# Editing a minibinder against a Streptomyces DUF3052 protein

The target was a DUF3052 family protein from Streptomyces.

Target sequence: MGYAETMRLRAGQAVREIGADDDTDDEIRDDVRRVTGRELLDDTSEEVADAVLWWWREGDGDLVSELTDEAGPLVEGGSIWVLTPRQGKPGHIPVLEMAELADDAGLRVRVATPLGSWTGHDLYRP

Starting binder sequence: MTLKEIAELLEEKAKKEAPEFKESKDVVLVLDDNNVKLIFRSPDGKNALIATYDFKKGDVEVTLRR

In silico complex, binder last:
Amino acid sequence: MGYAETMRLRAGQAVREIGADDDTDDEIRDDVRRVTGRELLDDTSEEVADAVLWWWREGDGDLVSELTDEAGPLVEGGSIWVLTPRQGKPGHIPVLEMAELADDAGLRVRVATPLGSWTGHDLYRP
Amino acid sequence: MTLKEIAELLEEKAKKEAPEFKESKDVVLVLDDNNVKLIFRSPDGKNALIATYDFKKGDVEVTLRR
């Protein structure tokens, strides 16, 4: 199963990317572009995203505050995929901690799944 | 076993061992190379019941986290 399929992304969906850096996995980014048929939206885009692809490492900042800001414009039924380093790598966040952070932002985690050397967390507005 | 069958087994085992969590709406499916977990969170988020299927052993463990 490919990365975009694992994230339940489909053709035509607008995906906003946040937090990309030199540690991100280009295979994941490329698969998302391939399946959606679109370029990823960046922070300059005013288009409403169907989903968010968010590369986050513990220590990057205040995740609750940033999730709260991003959840507002998200379409109903949309997903914020927060990708953190896998267990055992610097910047990893345990799934129960991610669930607590999501709660504080008014969101819920429904799935945590491997995405290469990252763990993807599917956050949604209940 | 398929992922669906594993999730059903975990839910059945969790419900049997801790029926107070059967009505939880806050369920997280956690996939890993070595196991599959269902995490049932209490409504206040302070407690979690973790049901784990280990691929090597092929068995289920249920743990309560406070």
């Amino acid at each position: 199963m490919g990365y975009a399929e694992t994230m339940r992304l489909r053709a035509g969906q607008a995906v906003r990317e946040i937090g990309a850096d030199d540690d991100t996995d280009d295979e994941i980014r490329d698969d998302v572009r391939r399946v959606t048929g679109r370029e990823l939206l960046d922070d300059t885009s005013e288009e409403v995203a169907d989903a968010v692809l968010w590369w986050w490492r513990e220590g990057d900042g205040d995740l609750v505050s940033e999730l709260t800001d991003e959840a507002g414009p998200l379409v109903e039924g949309g997903s914020i995929w927060v990708l953190t380093p896998r267990q055992g790598k610097p910047g990893h966040i345990p799934v129960l901690e991610m669930a607590e952070l999501a709660d504080d932002a008014g969101l819920r985690v429904r799935v945590a799944t491997p995405l290469g050397s990252w763990t993807g967390h599917d956050l949604y507005r209940p | 076993m398929t992922l669906k069958e594993i999730a059903e087994l975990l839910e059945e085992k969790a419900k049997k061992e801790a029926p107070e969590f059967k009505e939880s709406k806050d369920v997280v499916l956690v996939l890993d190379d070595n196991n599959v977990k269902l995490i049932f969170r209490s409504p206040d988020g302070k407690n979690a019941l973790i049901a784990t299927y280990d691929f090597k052993k092929g068995d289920v463990e249920v743990t309560l986290r406070r």

All structures and binding changes described here were computed by a predictive model, and none was measured.

## 1. R41H

In the starting design, which served as the first template, Arg41 lay on the binder's second strand and rested against Ala99 in a target helix. When R41H was introduced, the predicted complex was far weaker. The model could not place this variant reliably, perhaps because histidine's short, rigid ring lacked arginine's reach and dependable positive charge.

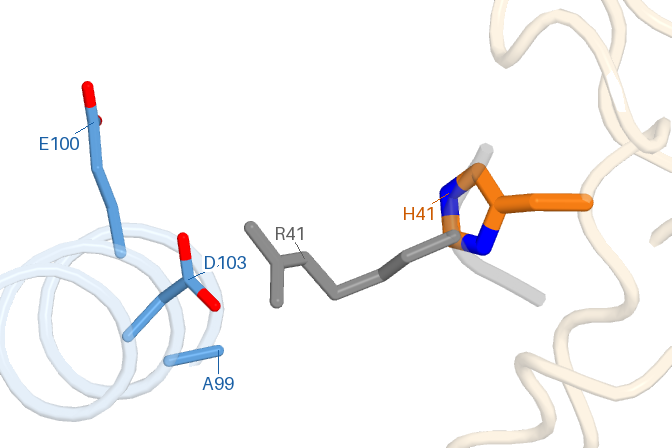
R41H near target Ala99, Glu100 and Asp103, with the old side chain in gray, the new one in orange and target residues in blue. Only one of the repeated predictions is pictured each time, with dashes for its possible hydrogen bonds; the text counts only contacts that most of the models share.

## 2. R41K

R41K replaced the same arginine, over target Ala99, with another long, positive side chain. The predicted binding call was a loss. Lys41 only grazed the target's Ala99 and Glu100. Charge alone seemed insufficient, and arginine's extra length and flat guanidinium tip probably mattered too.

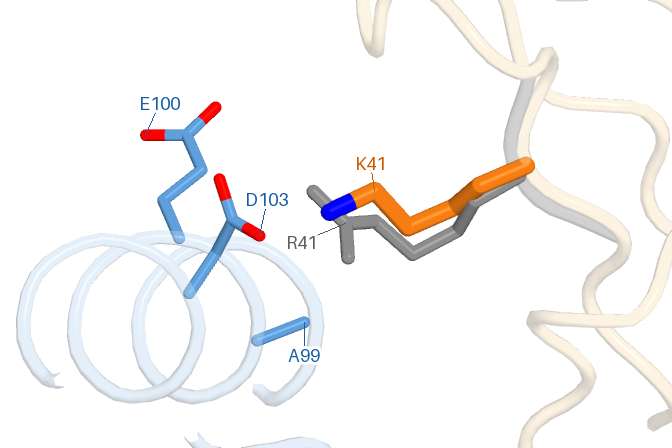
R41K beside target Ala99, Glu100 and Asp103.

## 3. I39K

Ile39, also on the binder's second strand, leaned on the target's helical Leu96. In the model, I39K made the binder engage the target far worse. No dependable binding arrangement emerged. Lysine likely spoiled a hydrophobic contact by bringing in a charge that would be costly to bury.

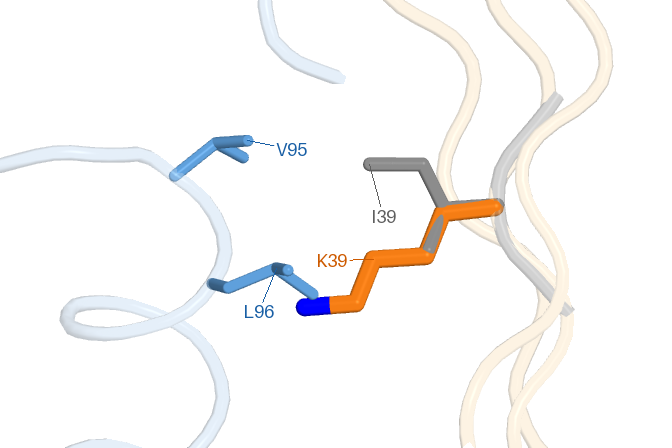
I39K overlaid on the template's pose, with target Val95 and Leu96.

## 4. I50T

On the binder's third strand, Ile50 just brushed target Leu96. The thing to know about I50T was that it weakened the predicted interaction. Thr50 kept no consistent contact, and the salt bridge from binder Asp32 to target Arg86 disappeared. The smaller, more polar threonine may have given less support to the hydrophobic surface facing Leu96.

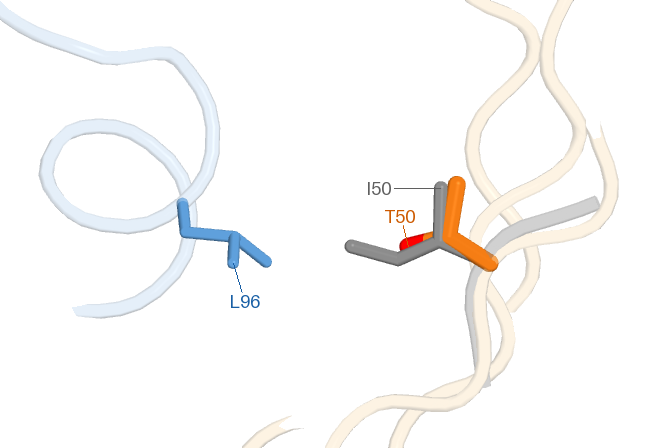
I50T near target Leu96.

## 5. R41L

R41L put a purely hydrophobic side chain where binder Arg41 met target Ala99. One would expect this variant, going by the model, to bind far more weakly than the template. Its placement was uncertain. Leucine might seem a natural partner for alanine, but with the target's acidic Glu100 and Asp103 nearby, the site apparently preferred arginine's combination of length and charge.

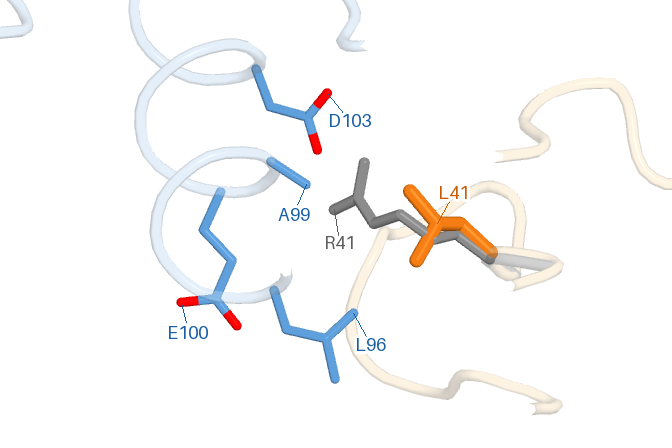
R41L overlaid on the template's pose, with target Leu96, Ala99, Glu100 and Asp103.

## 6. D26W

Asp26, early in the binder's first strand, made glancing contact with Arg108 on a target strand. Between the template and the D26W variant, the better predicted binder was the template. The variant found no convincing position on the target. Tryptophan can stack against arginine, but it may have been too bulky here.

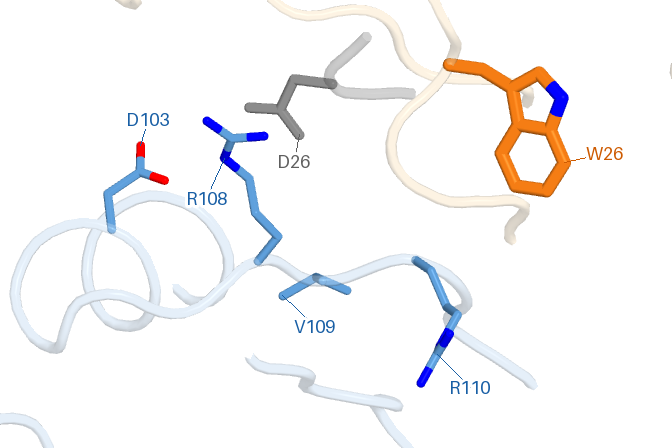
D26W overlaid on the template's pose, with target Asp103, Arg108, Val109 and Arg110.

## 7. L31F

Binder Leu31 paired its backbone with target Ala112 through hydrogen bonding and sat against Thr113. With L31F, the modelled complex was much weaker. The docking became unreliable, suggesting that a rigid aromatic ring fitted poorly where the binder's first strand ran alongside the target's.

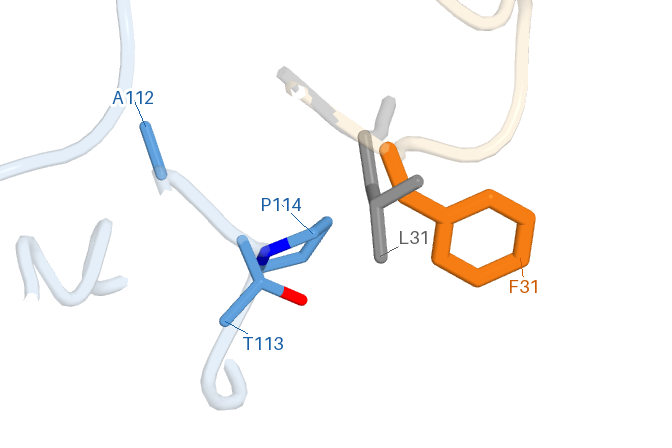
L31F overlaid on the template's pose, with target Ala112, Thr113 and Pro114.

## 8. D32P

Asp32, at the end of that binder strand, formed a salt bridge with Arg86 in a target loop. The computed call for D32P was a large loss. The model did not settle on a bound arrangement. Besides removing the charge, proline constrains the backbone and lacks an amide hydrogen, so it probably distorted the paired strand.

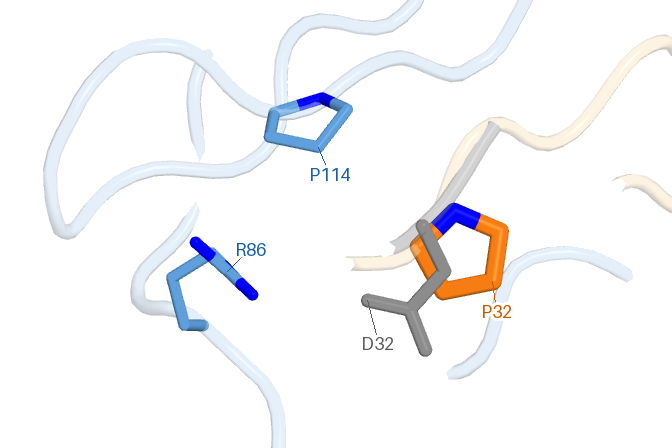
D32P overlaid on the template's pose, with target Arg86 and Pro114.

## 9. D32M

D32M exchanged the same binder aspartate, the partner of target Arg86, for a flexible, neutral residue. The edit was predicted to make binding worse. Met32 only skimmed target Pro114, which apparently did not compensate for removing the acid. The drop was milder than with proline, consistent with methionine being easier on the backbone.

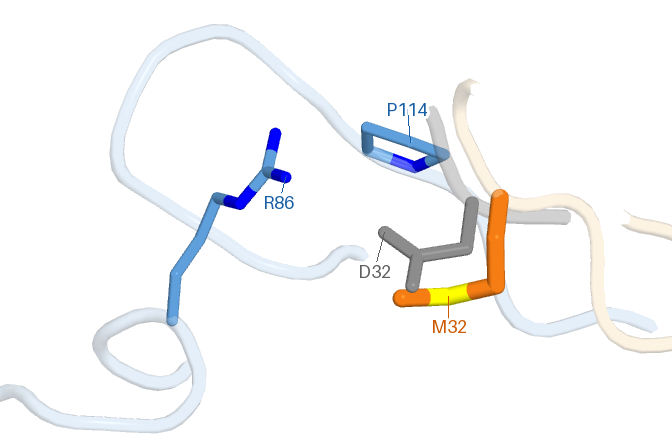
D32M with target Arg86 and Pro114.

## 10. L31S

L31S shrank the binder leucine that lay along target Ala112 and Thr113. It greatly weakened the modelled interaction. The binder's position became doubtful, even though serine can make the same backbone hydrogen bonds. Since phenylalanine had also fared badly, the pairing seemed to need a medium-sized hydrophobic side chain supporting it.

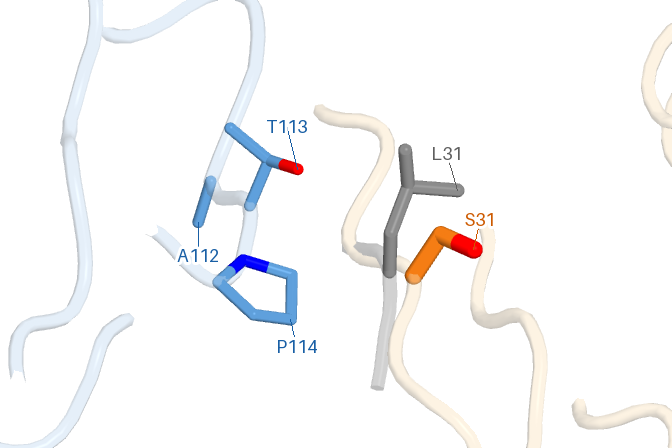
L31S overlaid on the template's pose, with target Ala112, Thr113 and Pro114.

## 11. V30I

Binder Val30 nestled against both Val95 in the target helix and Ala112 in the target strand. The V30I variant would be expected to bind far more weakly than the template. It could not be docked with any certainty. Isoleucine adds just one carbon, so the valine probably occupied a space with very little room to spare.

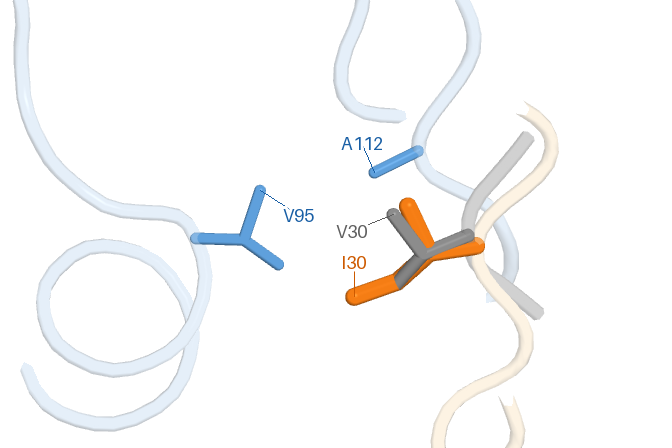
V30I with target Val95 and Ala112.

## 12. V28W and I50L

This variant combined V28W, where the binder's valine rested on target Val109, with I50L, where its isoleucine lightly touched target Leu96. The prediction favored the template by a wide margin. The variant had no trustworthy placement. Crowding by tryptophan was a plausible cause, but neither edit was tested alone.

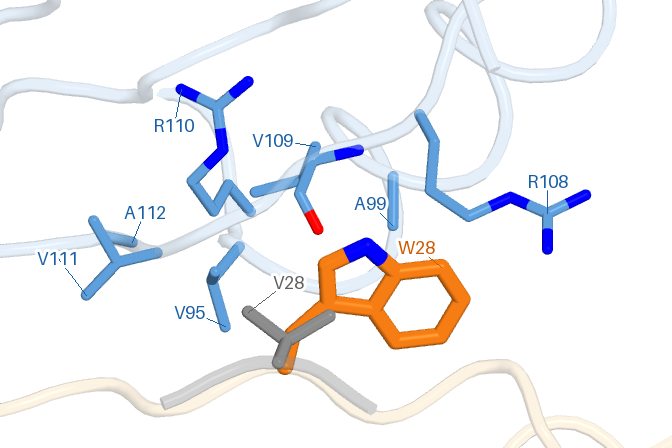
V28W with target Val95, Ala99, Arg108, Val109, Arg110, Val111 and Ala112.

## 13. V27Y and L31F

Here V27Y was paired with L31F. Binder Val27 had grazed target Val109 and Arg110, while Leu31 had met Ala112 and Thr113. With both edits introduced, the predicted complex was weaker.

Tyr27 touched the same residues just as lightly, and Phe31 kept the backbone bond to Ala112 but lost Thr113. Binder Asp26 gained a salt bridge to target Arg108, binder Arg41 reached target Leu96, and binder Asp32 traded target Arg86 for Pro114. The loss was smaller than with L31F alone, so tyrosine may have cushioned it, though its own contacts did not show how.

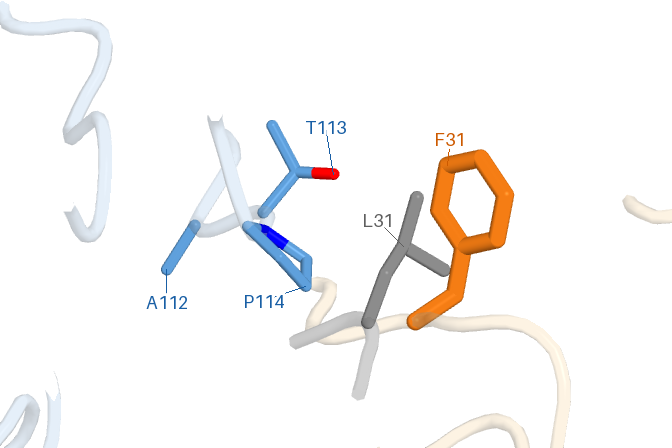
L31F with target Ala112, Thr113 and Pro114.

## 14. D26N

D26N turned the binder aspartate that brushed target Arg108 into a neutral amide of nearly the same shape. The predicted call was a large gain, and this variant became the template.

Asn26 settled against Arg108. Removing a negative charge beside an arginine might look unpromising, but the target's Asp103 was also close, and asparagine may have relieved repulsion while staying small and polar. The gain came even though binder Asp32 lost its salt bridge to target Arg86 and binder Ala48 loosened from target Leu96.

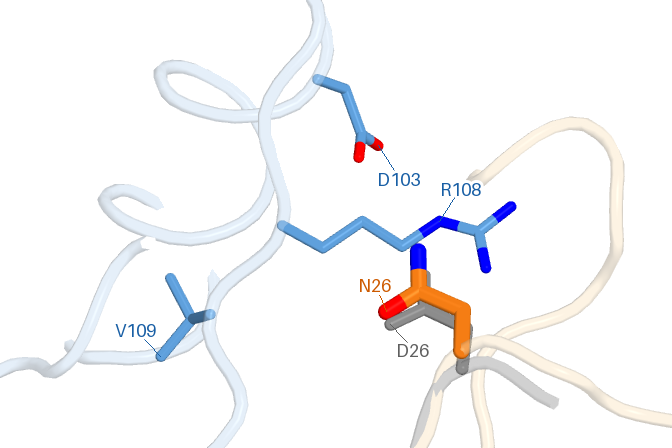
D26N with target Asp103, Arg108 and Val109.

## 15. N26L and D33A

N26L replaced the binder asparagine now lying against target Arg108. D33A changed a binder loop residue that had originally bridged to target Arg86 but had no regular contact in this template. Together they made predicted binding far worse, so the D26N template stayed.

The binder adopted a different pose, with Leu26 against target Val95 and Leu96, and Ala33 making no lasting contact. The new leucine may have drawn the binder toward that hydrophobic patch, although the edits' effects could not be separated.

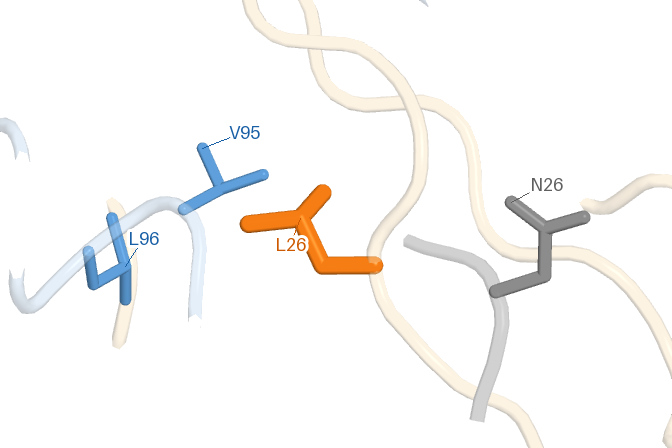
N26L with target Val95 and Leu96, with the earlier binder overlaid on the new pose.

## 16. V28I

V28I added a carbon to the binder valine that rested on target Val109. It strengthened the predicted interaction and was carried forward with D26N. Ile28 kept Val109 and also reached the target's Val95 and Val111. It likely filled spare hydrophobic space between helix and strand while retaining the branched shape that suits a strand. The same substitution had fared very badly at binder position 30, where there seemed to be no such room.

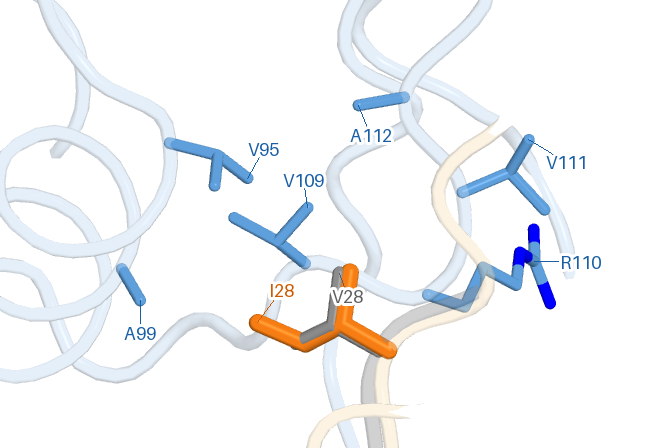
V28I with target Val95, Ala99, Val109, Arg110, Val111 and Ala112.

## 17. D32E and A48N

D32E lengthened the binder aspartate that by now only skimmed target Pro114, and A48N enlarged a third-strand alanine that just reached target Leu96. This variant was expected to bind more tightly than the template, and both edits were kept. Glu32 made no persistent contact, whereas Asn48 lay against Leu96. Fuller coverage of that leucine was a plausible explanation, but neither edit could be credited alone.

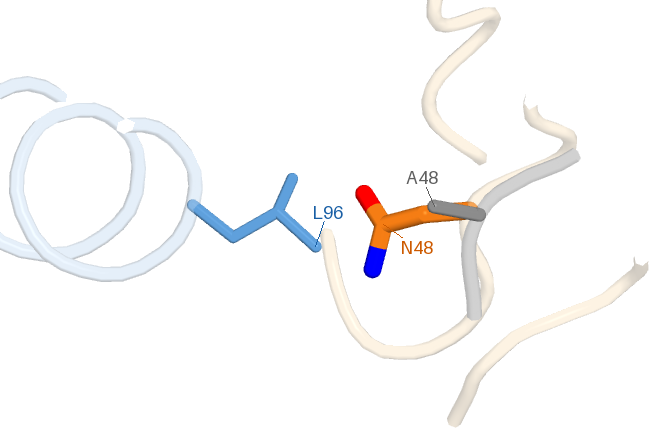
A48N beside target Leu96.

## The resulting design

The best design carried D26N, V28I, D32E and A48N. It had a confidently modelled interface and was predicted to bind far better than the starting binder.

Final binder sequence: MTLKEIAELLEEKAKKEAPEFKESKNVILVLEDNNVKLIFRSPDGKNNLIATYDFKKGDVEVTLRR

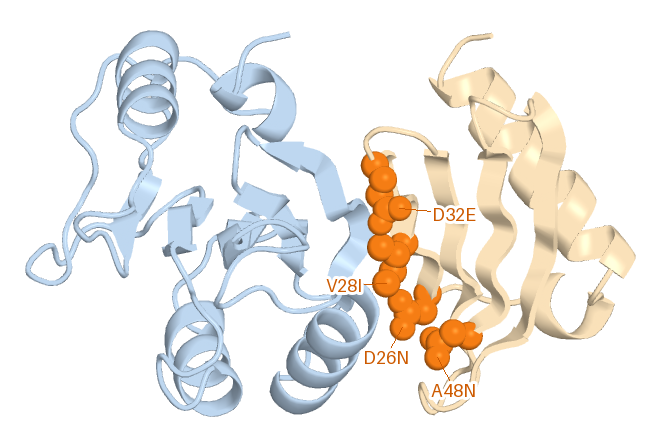
The whole final complex, with the target in pale blue, the binder in pale orange and side chains that differ from the start as orange spheres.

## What this target wants from a binder

The predictions favored a binder strand paired with the target's own. Binder Leu29 hydrogen-bonded backbone to backbone with target Arg110 and Ala112, and Leu31 with Ala112. Side chains along this strand needed careful sizing: isoleucine at 28 against target Val109 and Val111, valine at 30 against Val95 and Ala112, and leucine at 31 against Thr113. At the strand's start, small, neutral Asn26 was favored beside target Arg108, which also hydrogen-bonded to the backbone of binder Lys25.

On the target helix, Leu96 was covered by binder Ile39, Asn48 and Arg65, with the hydrophobic Ile50 preferred over threonine nearby. Binder position 41 favored arginine over every replacement tried; in the final model it lay across target Ala99 and formed a salt bridge with Asp103. The salt bridges to target Arg86 appeared dispensable, although an acid remained at binder position 32.

The predictions argued against tryptophan at binder position 26, extra bulk at 30, phenylalanine or serine at 31, proline or methionine at 32, and lysine at 39. Leucine at 26 and tryptophan at 28 were also suspect, though each was tried only alongside another edit.